The target was a metal-sulfur cluster assembly factor from Bacteroidota.

Target sequence: METKAPDTLERVLETLKYIIDPEIGINIVDLGLVYKVTAEEERIYIELTLTTKGCPMSGTITTATQQILKRMFPTHGIEVELVWWPMWSPELITDEGRRQLDKM

Starting antibody Fv: VH: EVKLVESGGGLVKPGGSLKLSCAASGFTFSDYWMSWVRQTPEKRLEWVATITSDGDHVYSLDSVKGRFTFFRDNARNTLYLQMSSLRSEDTAMYFCSRYQSINFFDYWGQGTLVTVSS VL: DVLMTQTPLSLPVGLGDQASISCRSSQSLVLPDGITALEWYLQKPGQSPKLLIYKLSERASGVPDRFSGSGSGTDFTLKISRVEAEDLGVYYCFQQLTTPPTFGGGTKLEIK

The predicted pose of the binder on its target:
């Protein structure tokens, strides 16, 4: 397996962990809200969902995601799309997300 | 106990119309997204549509868009499928199912048969 | 659309034997957080399909532990460690990661 440097995909996923769902207090990766990450030479494309369709925070979360990715990946075009399929459920929370919820 | 009971199937000619119903009980219907899945005579399963809990959005096969209309009546705990411009490839047993995200089809009805034949 | 390919189409087994059913997807079913969106359904003769396995390897409520699911991003296996008469029917794999969600073509389990 080639591991000379972290690839862009790994760096994107780590960056996305800085985005916190304000209602739950857990980052969007560990909540299972990140549905797709495409990392190309000059483009990063993200599909996100939210825990509730129609949440008024949807614009805030998508904007925050775009802003942090633009800062960390200034040479890439950043596209963030909000999607609803499949419907989110707590079964999508990672083991790490569950450990963090248990500490609360 | 969760129950889903489909009705409204029958024999129609190509170009015809049918309205299917799915009566739900044993759960809070308005909390759940609901789906239609069909099974062809060759026993292939094909998802047809999923409708959100409040009915404000429908996901469906491209091949049925413009011909099938999906809606629900939460006051009557009933899911509906209005079919028009029916084709022979629409011949199938139509199931309604309760959507549960990563458990997608956790409860199914018994199905109602739609046969489209000249 | 994600193509789901099952093999074999028909699987005759003896009671008490192990059965193994394969499913392949035309693209990865792994979400970025590592969850695999792969399900298995069983349709017994004369019945509606019932959920058997979800999230690749999680058994649905009431499913005996002789059923196990495994796999990697595009290659999936359902195993039945000791086939019983009640296991007769058609098994379908299923993906829900993208629309349209799609089923495999089915594997008919037949008791010899």
């Amino acid at each position: 397996m080639e591991t000379k440097a972290p690839d862009t995909l790994e760096r994107v996923l780590e960056t996305l962990k800085y985005i916190i769902d304000p209602e739950i207090g857990i980052n969007i990766v560990d909540l299972g809200l990140v549905y797709k990450v495409t990392a190309e030479e000059e483009r990063i494309y993200i599909e996100l969902t939210l825990t509730t369709k129609g949440c008024p925070m949807s614009g805030t979360i998508t904007t925050a995601t775009q802003q942090i990715l633009k800062r960390m990946f200034p040479t890439h075009g950043i596209e963030v799309e909000l999607v609803w399929w499949p419907m989110w459920s707590p079964e999508l929370i990672t083991d790490e997300g569950r450990r963090q919820l248990d500490k609360m | 106990e969760v129950k889903l009971v489909e009705s409204g199937g029958g024999l129609v000619k190509p170009g015809g119309s049918l309205k299917l119903s799915c009566a739900a009980s044993g759960f809070t219907f308005s909390d759940y997204w609901m789906s239609w899945v069909r099974q062809t005579p060759e026993k292939r399963l094909e998802w047809v549509a999923t409708i959100t809990s409040d009915g404000d959005h429908v996901y469906s096969l491209d091949s049925v868009k413009g011909r099938f209309t999906f809606f629900r009546d939460n006051a009557r705990n009933t899911l509906y499928l209005q079919m028009s411009s029916l084709r022979s490839e629409d011949t199938a047993m139509y199931f309604c199912s309760r959507y549960q995200s990563i458990n997608f089809f956790d409860y199914w009805g018994q199905g109602t048969l739609v046969t489209v034949s000249s | 659309d994600v193509l789901m390919t099952q093999t074999p189409l028909s699987l005759p087994v003896g009671l008490g034997d192990q059965a193994s059913i394969s499913c392949r997807s035309s693209q990865s079913l792994v979400l970025p957080d590592g969850i695999t969106a792969l399900e298995w359904y069983l349709q017994k003769p004369g019945q509606s399909p019932k959920l058997l396995i979800y999230k690749l390897s999680e058994r649905a409520s009431g499913v005996p532990d002789r059923f196990s699911g495994s796999g990697s991003g595009t290659d999936f296996t359902l195993k039945i460690s000791r086939v019983e008469a009640e296991d007769l029917g058609v098994y379908y794999c299923f993906q829900q990661l993208t629309t349209p969600p799609t089923f495999g073509g089915g594997t008919k389990l037949e008791i010899k």

Every structure here, and every gain, loss or tie, was estimated by computation rather than measured.

## Trial 1: heavy-chain 99

Mutating Y to D at heavy-chain position 99 (each chain numbered sequentially) sent computed binding sharply down. This CDR-H3 tyrosine had rested against target W85 and M87 and hydrogen-bonded to the M87 backbone. The aspartate variant could not be placed reliably, probably because a short, charged side chain was a poor partner for these nonpolar residues.

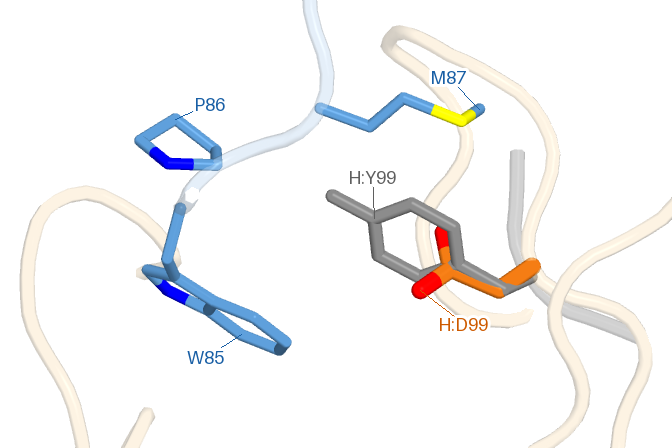
Heavy-chain Y99 (old side chain, gray) to D (new, orange), overlaid on the earlier pose, with target W85, P86 and M87 in blue. Dashes in these pictures mark polar contacts in a single prediction; the text counts only contacts that most of the models share.

## Trial 2: heavy-chain 33, light-chain 99

With W to L at heavy-chain position 33 and T to I at light-chain position 99, the modelled interface deteriorated severely. The CDR-H1 tryptophan had packed against target M87, and the CDR-L3 threonine against target W85. No dependable pose remained, and either mutation could have been responsible.

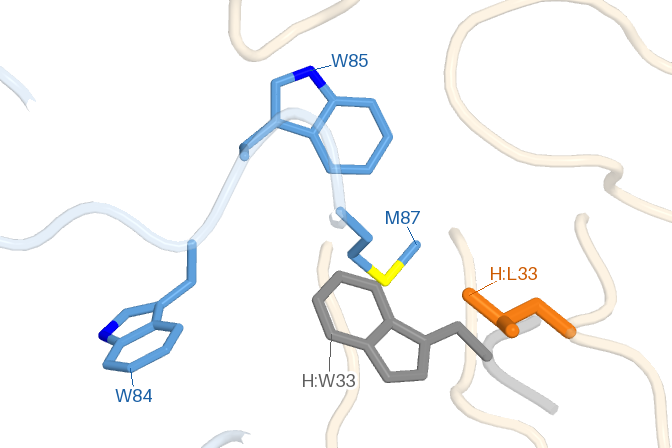
Heavy-chain W33 to L, with target W84, W85 and M87.

## Trial 3: heavy-chain 59 and 101

The heavy-chain pair Y to I at position 59 and S to W at position 101 greatly underperformed in silico. The tyrosine had lain against target W85, while the serine had touched target M87 and hydrogen-bonded to its backbone. Lost aromatic packing or crowding by the new tryptophan was plausible, but the variant's placement was too uncertain to tell.

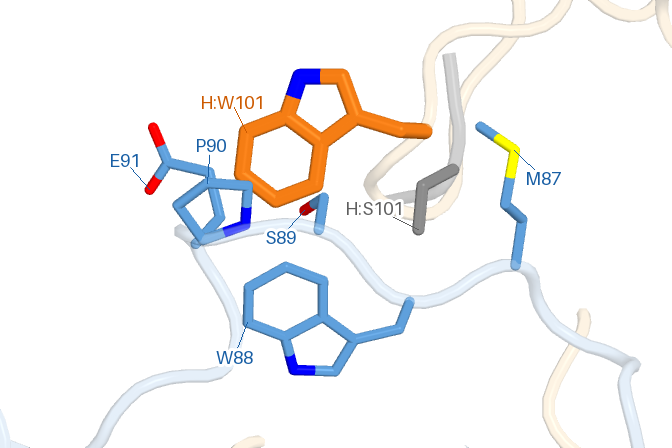
Heavy-chain S101 to W, overlaid on the earlier pose, with target M87 through E91.

## Trial 4: heavy-chain 59, light-chain 97

Computed binding fell steeply after Y to Q at heavy-chain position 59 and L to I at light-chain position 97. The leucine had only grazed target W85 and P86, so removing the CDR-H2 tyrosine ring from W85 seemed the likelier cause. With paired mutations and no trustworthy pose, that remained a guess.

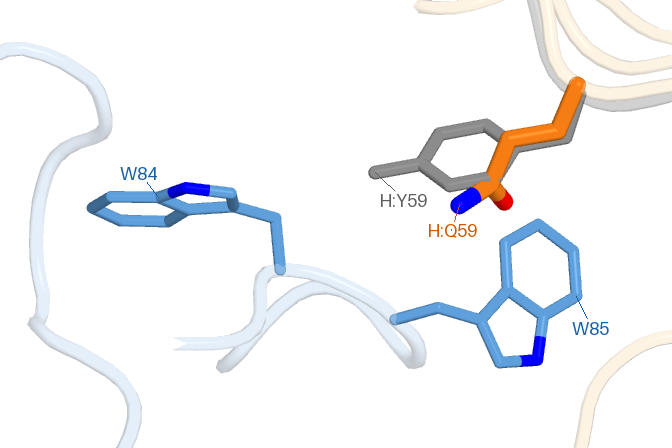
Heavy-chain Y59 to Q, overlaid on the earlier pose, with target W84 and W85.

## Trial 5: light-chain 98

T to K at light-chain position 98 left computed binding about level. The threonine had just brushed target W85; the lysine lay near the similarly positive target K36. Any repulsion was apparently tolerable at this peripheral CDR-L3 position, but the mutation was not kept.

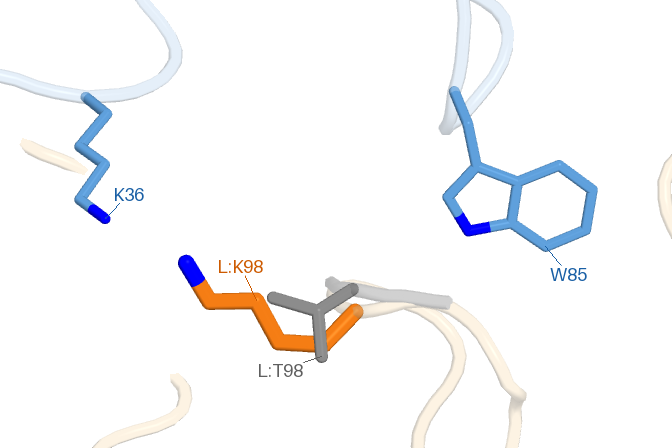
Light-chain T98 to K, with target K36 and W85.

## Trial 6: light-chain 31 and 97

Combining L to K at position 31 with L to Y at position 97, both light-chain, made the modelled interface much worse. Light-chain L31, in CDR-L1, had packed against target Y35, and lysine may have suited that aromatic surface poorly. Added bulk near target W85 and P86 could also have hurt; no convincing pose emerged to settle it.

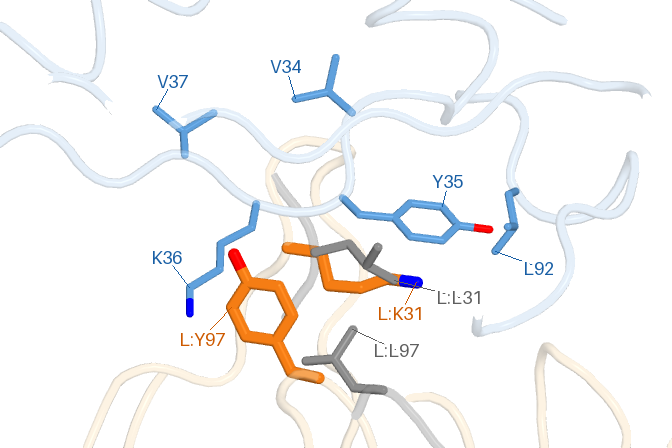
Light-chain L31 to K and L97 to Y, with target V34 through V37 and L92.

## Trial 7: heavy-chain 33

W to F at heavy-chain position 33 underperformed in silico by a wide margin. Tryptophan had leaned on target M87, whereas the phenylalanine variant found no reliable placement. An aromatic ring alone seemed insufficient, suggesting that the larger indole's reach or shape mattered.

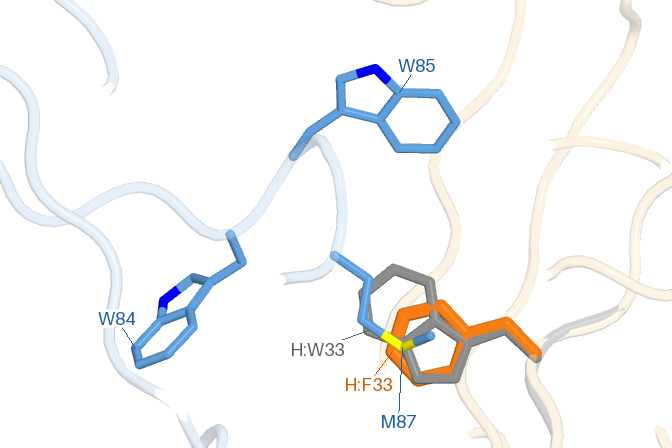
Heavy-chain W33 to F, overlaid on the earlier pose, with target W84, W85 and M87.

## Trial 8: light-chain 97

Computed binding went down with L to H at light-chain position 97. Leucine's faint contact with target W85 and P86 gave way to no consistent contact, and the antibody sat differently on the target. The leucine may have helped shape CDR-L3 despite contributing little directly.

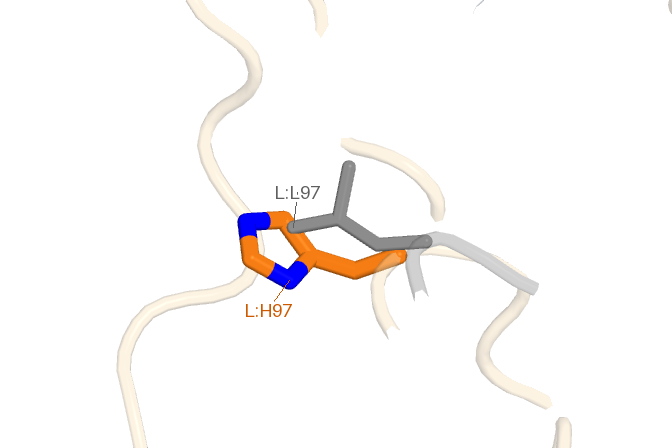
Light-chain L97 to H, with the old binder overlaid on the new pose and no target residue near enough to draw.

## Trial 9: heavy-chain 99, light-chain 54

Y to A at heavy-chain position 99, together with Y to R at light-chain position 54, caused a large deterioration of the modelled interface. Alanine removed the ring that had met target W85 and M87, while the light-chain framework tyrosine had only skimmed target E91. The pose became uncertain, as in trial 1, though the arginine's share was unknown.

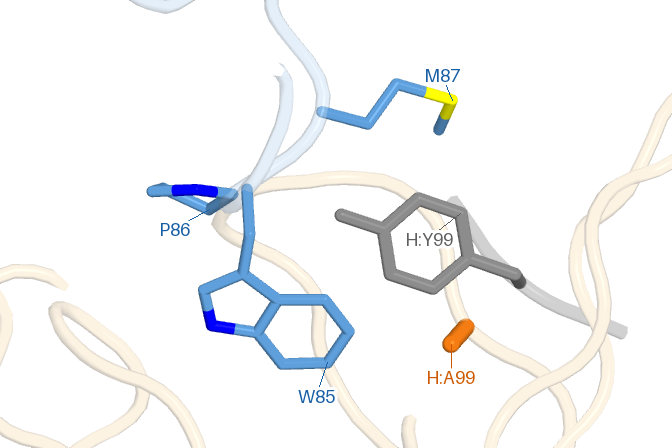
Heavy-chain Y99 to A, with target W85, P86 and M87.

## Trial 10: light-chain 32 and 101

The light-chain mutations P to S at position 32 and P to L at position 101 drove computed binding far down. The first proline had nestled against target V34, Y35, K36 and V37, and the second against target W85. Replacing these rigid rings may have loosened both packing and loop shape, and no clear pose survived. The starting sequence remained the best design so far.

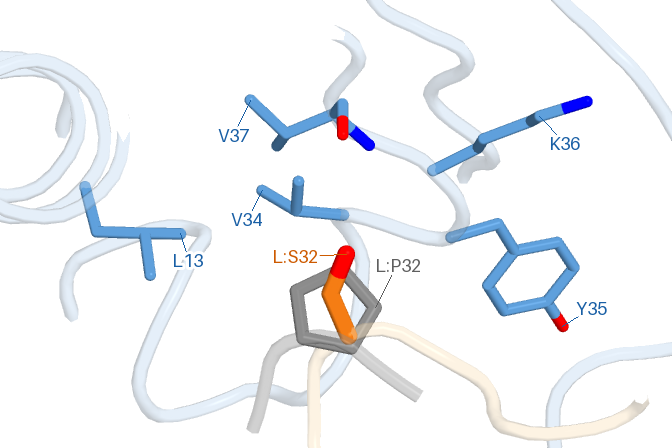
Light-chain P32 to S, with target L13 and V34 through V37.

## Trial 11: light-chain 96

With Q to S at light-chain position 96, the modelled interface improved. Both residues hydrogen-bonded to target W85 through their own backbone, so the contacts did not explain the gain. Perhaps the smaller side chain fitted more easily. The serine was carried forward.

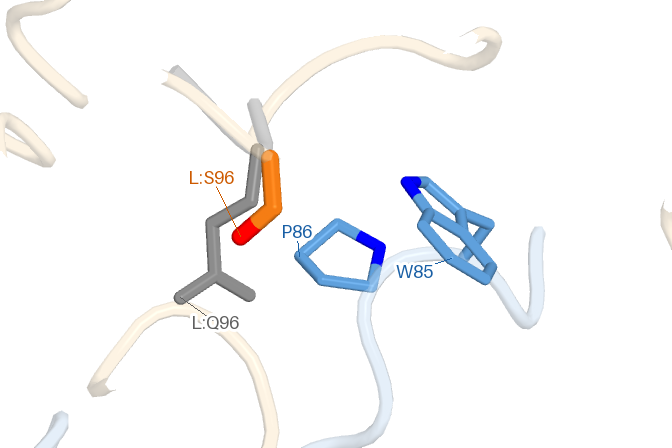
Light-chain Q96 to S, with target W85 and P86.

## Trial 12: heavy-chain 57, light-chain 33

H to D at heavy-chain position 57 plus D to N at light-chain position 33 strongly outperformed the best design so far in silico. The CDR-H2 histidine had lacked a stable target partner; aspartate formed a salt bridge with target K53. In CDR-L1, asparagine retained the packing against target T94, reached target V29 and hydrogen-bonded to the backbone of target L92. Its amide could donate a hydrogen bond, which a charged aspartate could not.

Light-chain K55 also gained packing against target E91 and was no longer near the positive target R98. Both mutations were kept, although their contributions could not be separated.

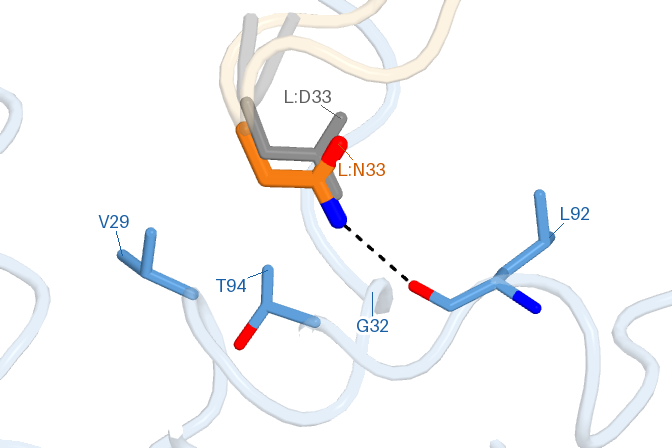
Light-chain D33 to N, with target V29, G32, L92 and T94.

## Trial 13: heavy-chain 99

Y to I at heavy-chain position 99 lowered computed binding. Isoleucine maintained none of tyrosine's contacts with target W85 and M87, and light-chain K55 lost its packing against target E91. Heavy-chain N103 and light-chain L97 now met target P86, and N103 hydrogen-bonded to the target M87 backbone, evidently without compensating. Hydrophobicity without tyrosine's long, flat ring appeared inadequate.

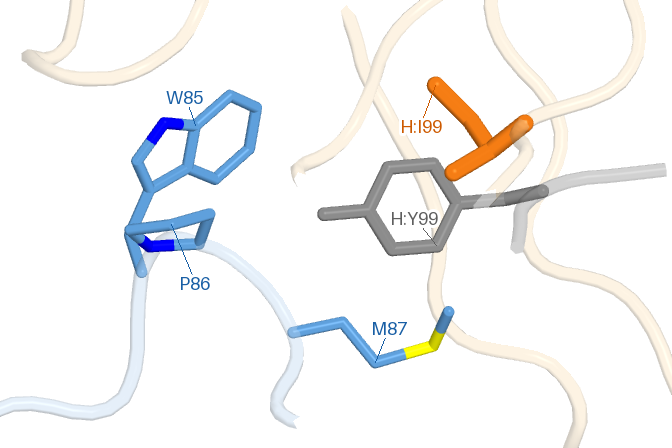
Heavy-chain Y99 to I, with target W85, P86 and M87.

## Trial 14: heavy-chain 100

After Q to Y at heavy-chain position 100, the design roughly tied in silico with the best design so far. Glutamine had grazed target M87, and tyrosine added only glancing contact with target S89 and E91. Light-chain K55 again approached target R98, and heavy-chain Y99 lost its hydrogen bond to target M87, hinting that its packing mattered more than that bond. The mutation was dropped.

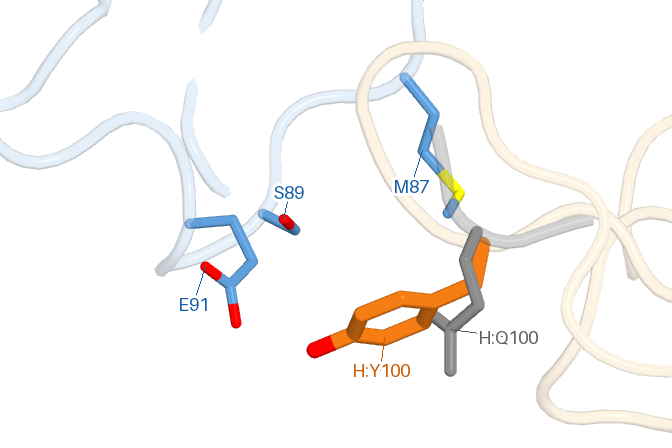
Heavy-chain Q100 to Y, with target M87, S89 and E91.

## Trial 15: heavy-chain 59, light-chain 96

With Y to N at heavy-chain position 59 and S to F at light-chain position 96, the modelled interface deteriorated greatly. Asparagine scarcely reached target W85, where tyrosine had packed. Phenylalanine met target P86, but the serine's backbone hydrogen bond to W85 was gone. Although light-chain T99 gained a hydrogen bond to W85, a poorer fit around that tryptophan probably dominated. Neither mutation was kept.

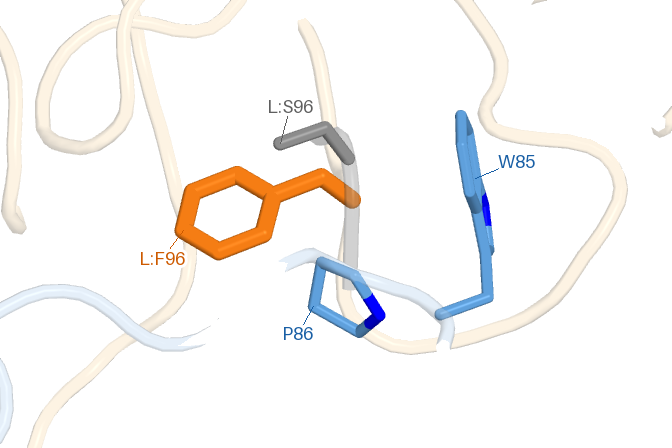
Light-chain S96 to F, with target W85 and P86.

## The resulting design

The best design overall carried H to D at heavy-chain position 57, D to N at light-chain position 33 and Q to S at light-chain position 96. It far outperformed the start in silico, with a confidently predicted interface.

Final sequence: VH: EVKLVESGGGLVKPGGSLKLSCAASGFTFSDYWMSWVRQTPEKRLEWVATITSDGDDVYSLDSVKGRFTFFRDNARNTLYLQMSSLRSEDTAMYFCSRYQSINFFDYWGQGTLVTVSS VL: DVLMTQTPLSLPVGLGDQASISCRSSQSLVLPNGITALEWYLQKPGQSPKLLIYKLSERASGVPDRFSGSGSGTDFTLKISRVEAEDLGVYYCFQSLTTPPTFGGGTKLEIK

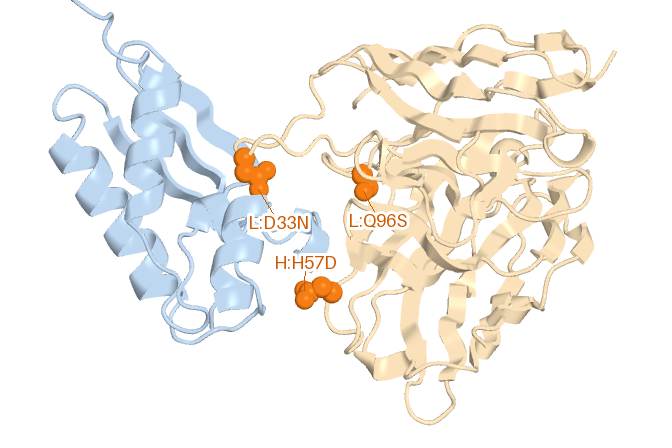
The whole final complex, with the target pale blue, the binder pale orange and side chains that differ from the start as orange spheres.

## What the predictions favored

The predictions favored close packing around target W85 and M87, supplied by aromatic heavy-chain W33, W47, Y59 and Y99. Single mutations supported W33 and Y99 most directly. Compact residues completed this patch: heavy-chain T50 and S101, and light-chain S96, T99 and P101.

Nearby, nonpolar light-chain L31 and P32 covered the target stretch around Y35, while light-chain I35 and heavy-chain I102 met target L92. The favored polar residues had matching partners: acidic heavy-chain D57 with target K53, basic light-chain K55 with target E91, and neutral light-chain N33 with the target L92 backbone.

The models argued against shrinking the central aromatics or placing histidine at light-chain 97. On the weaker evidence of paired mutations, they also discouraged replacing light-chain P32 and P101, adding charge at light-chain 31, and putting bulky rings at heavy-chain 101 or light-chain 96.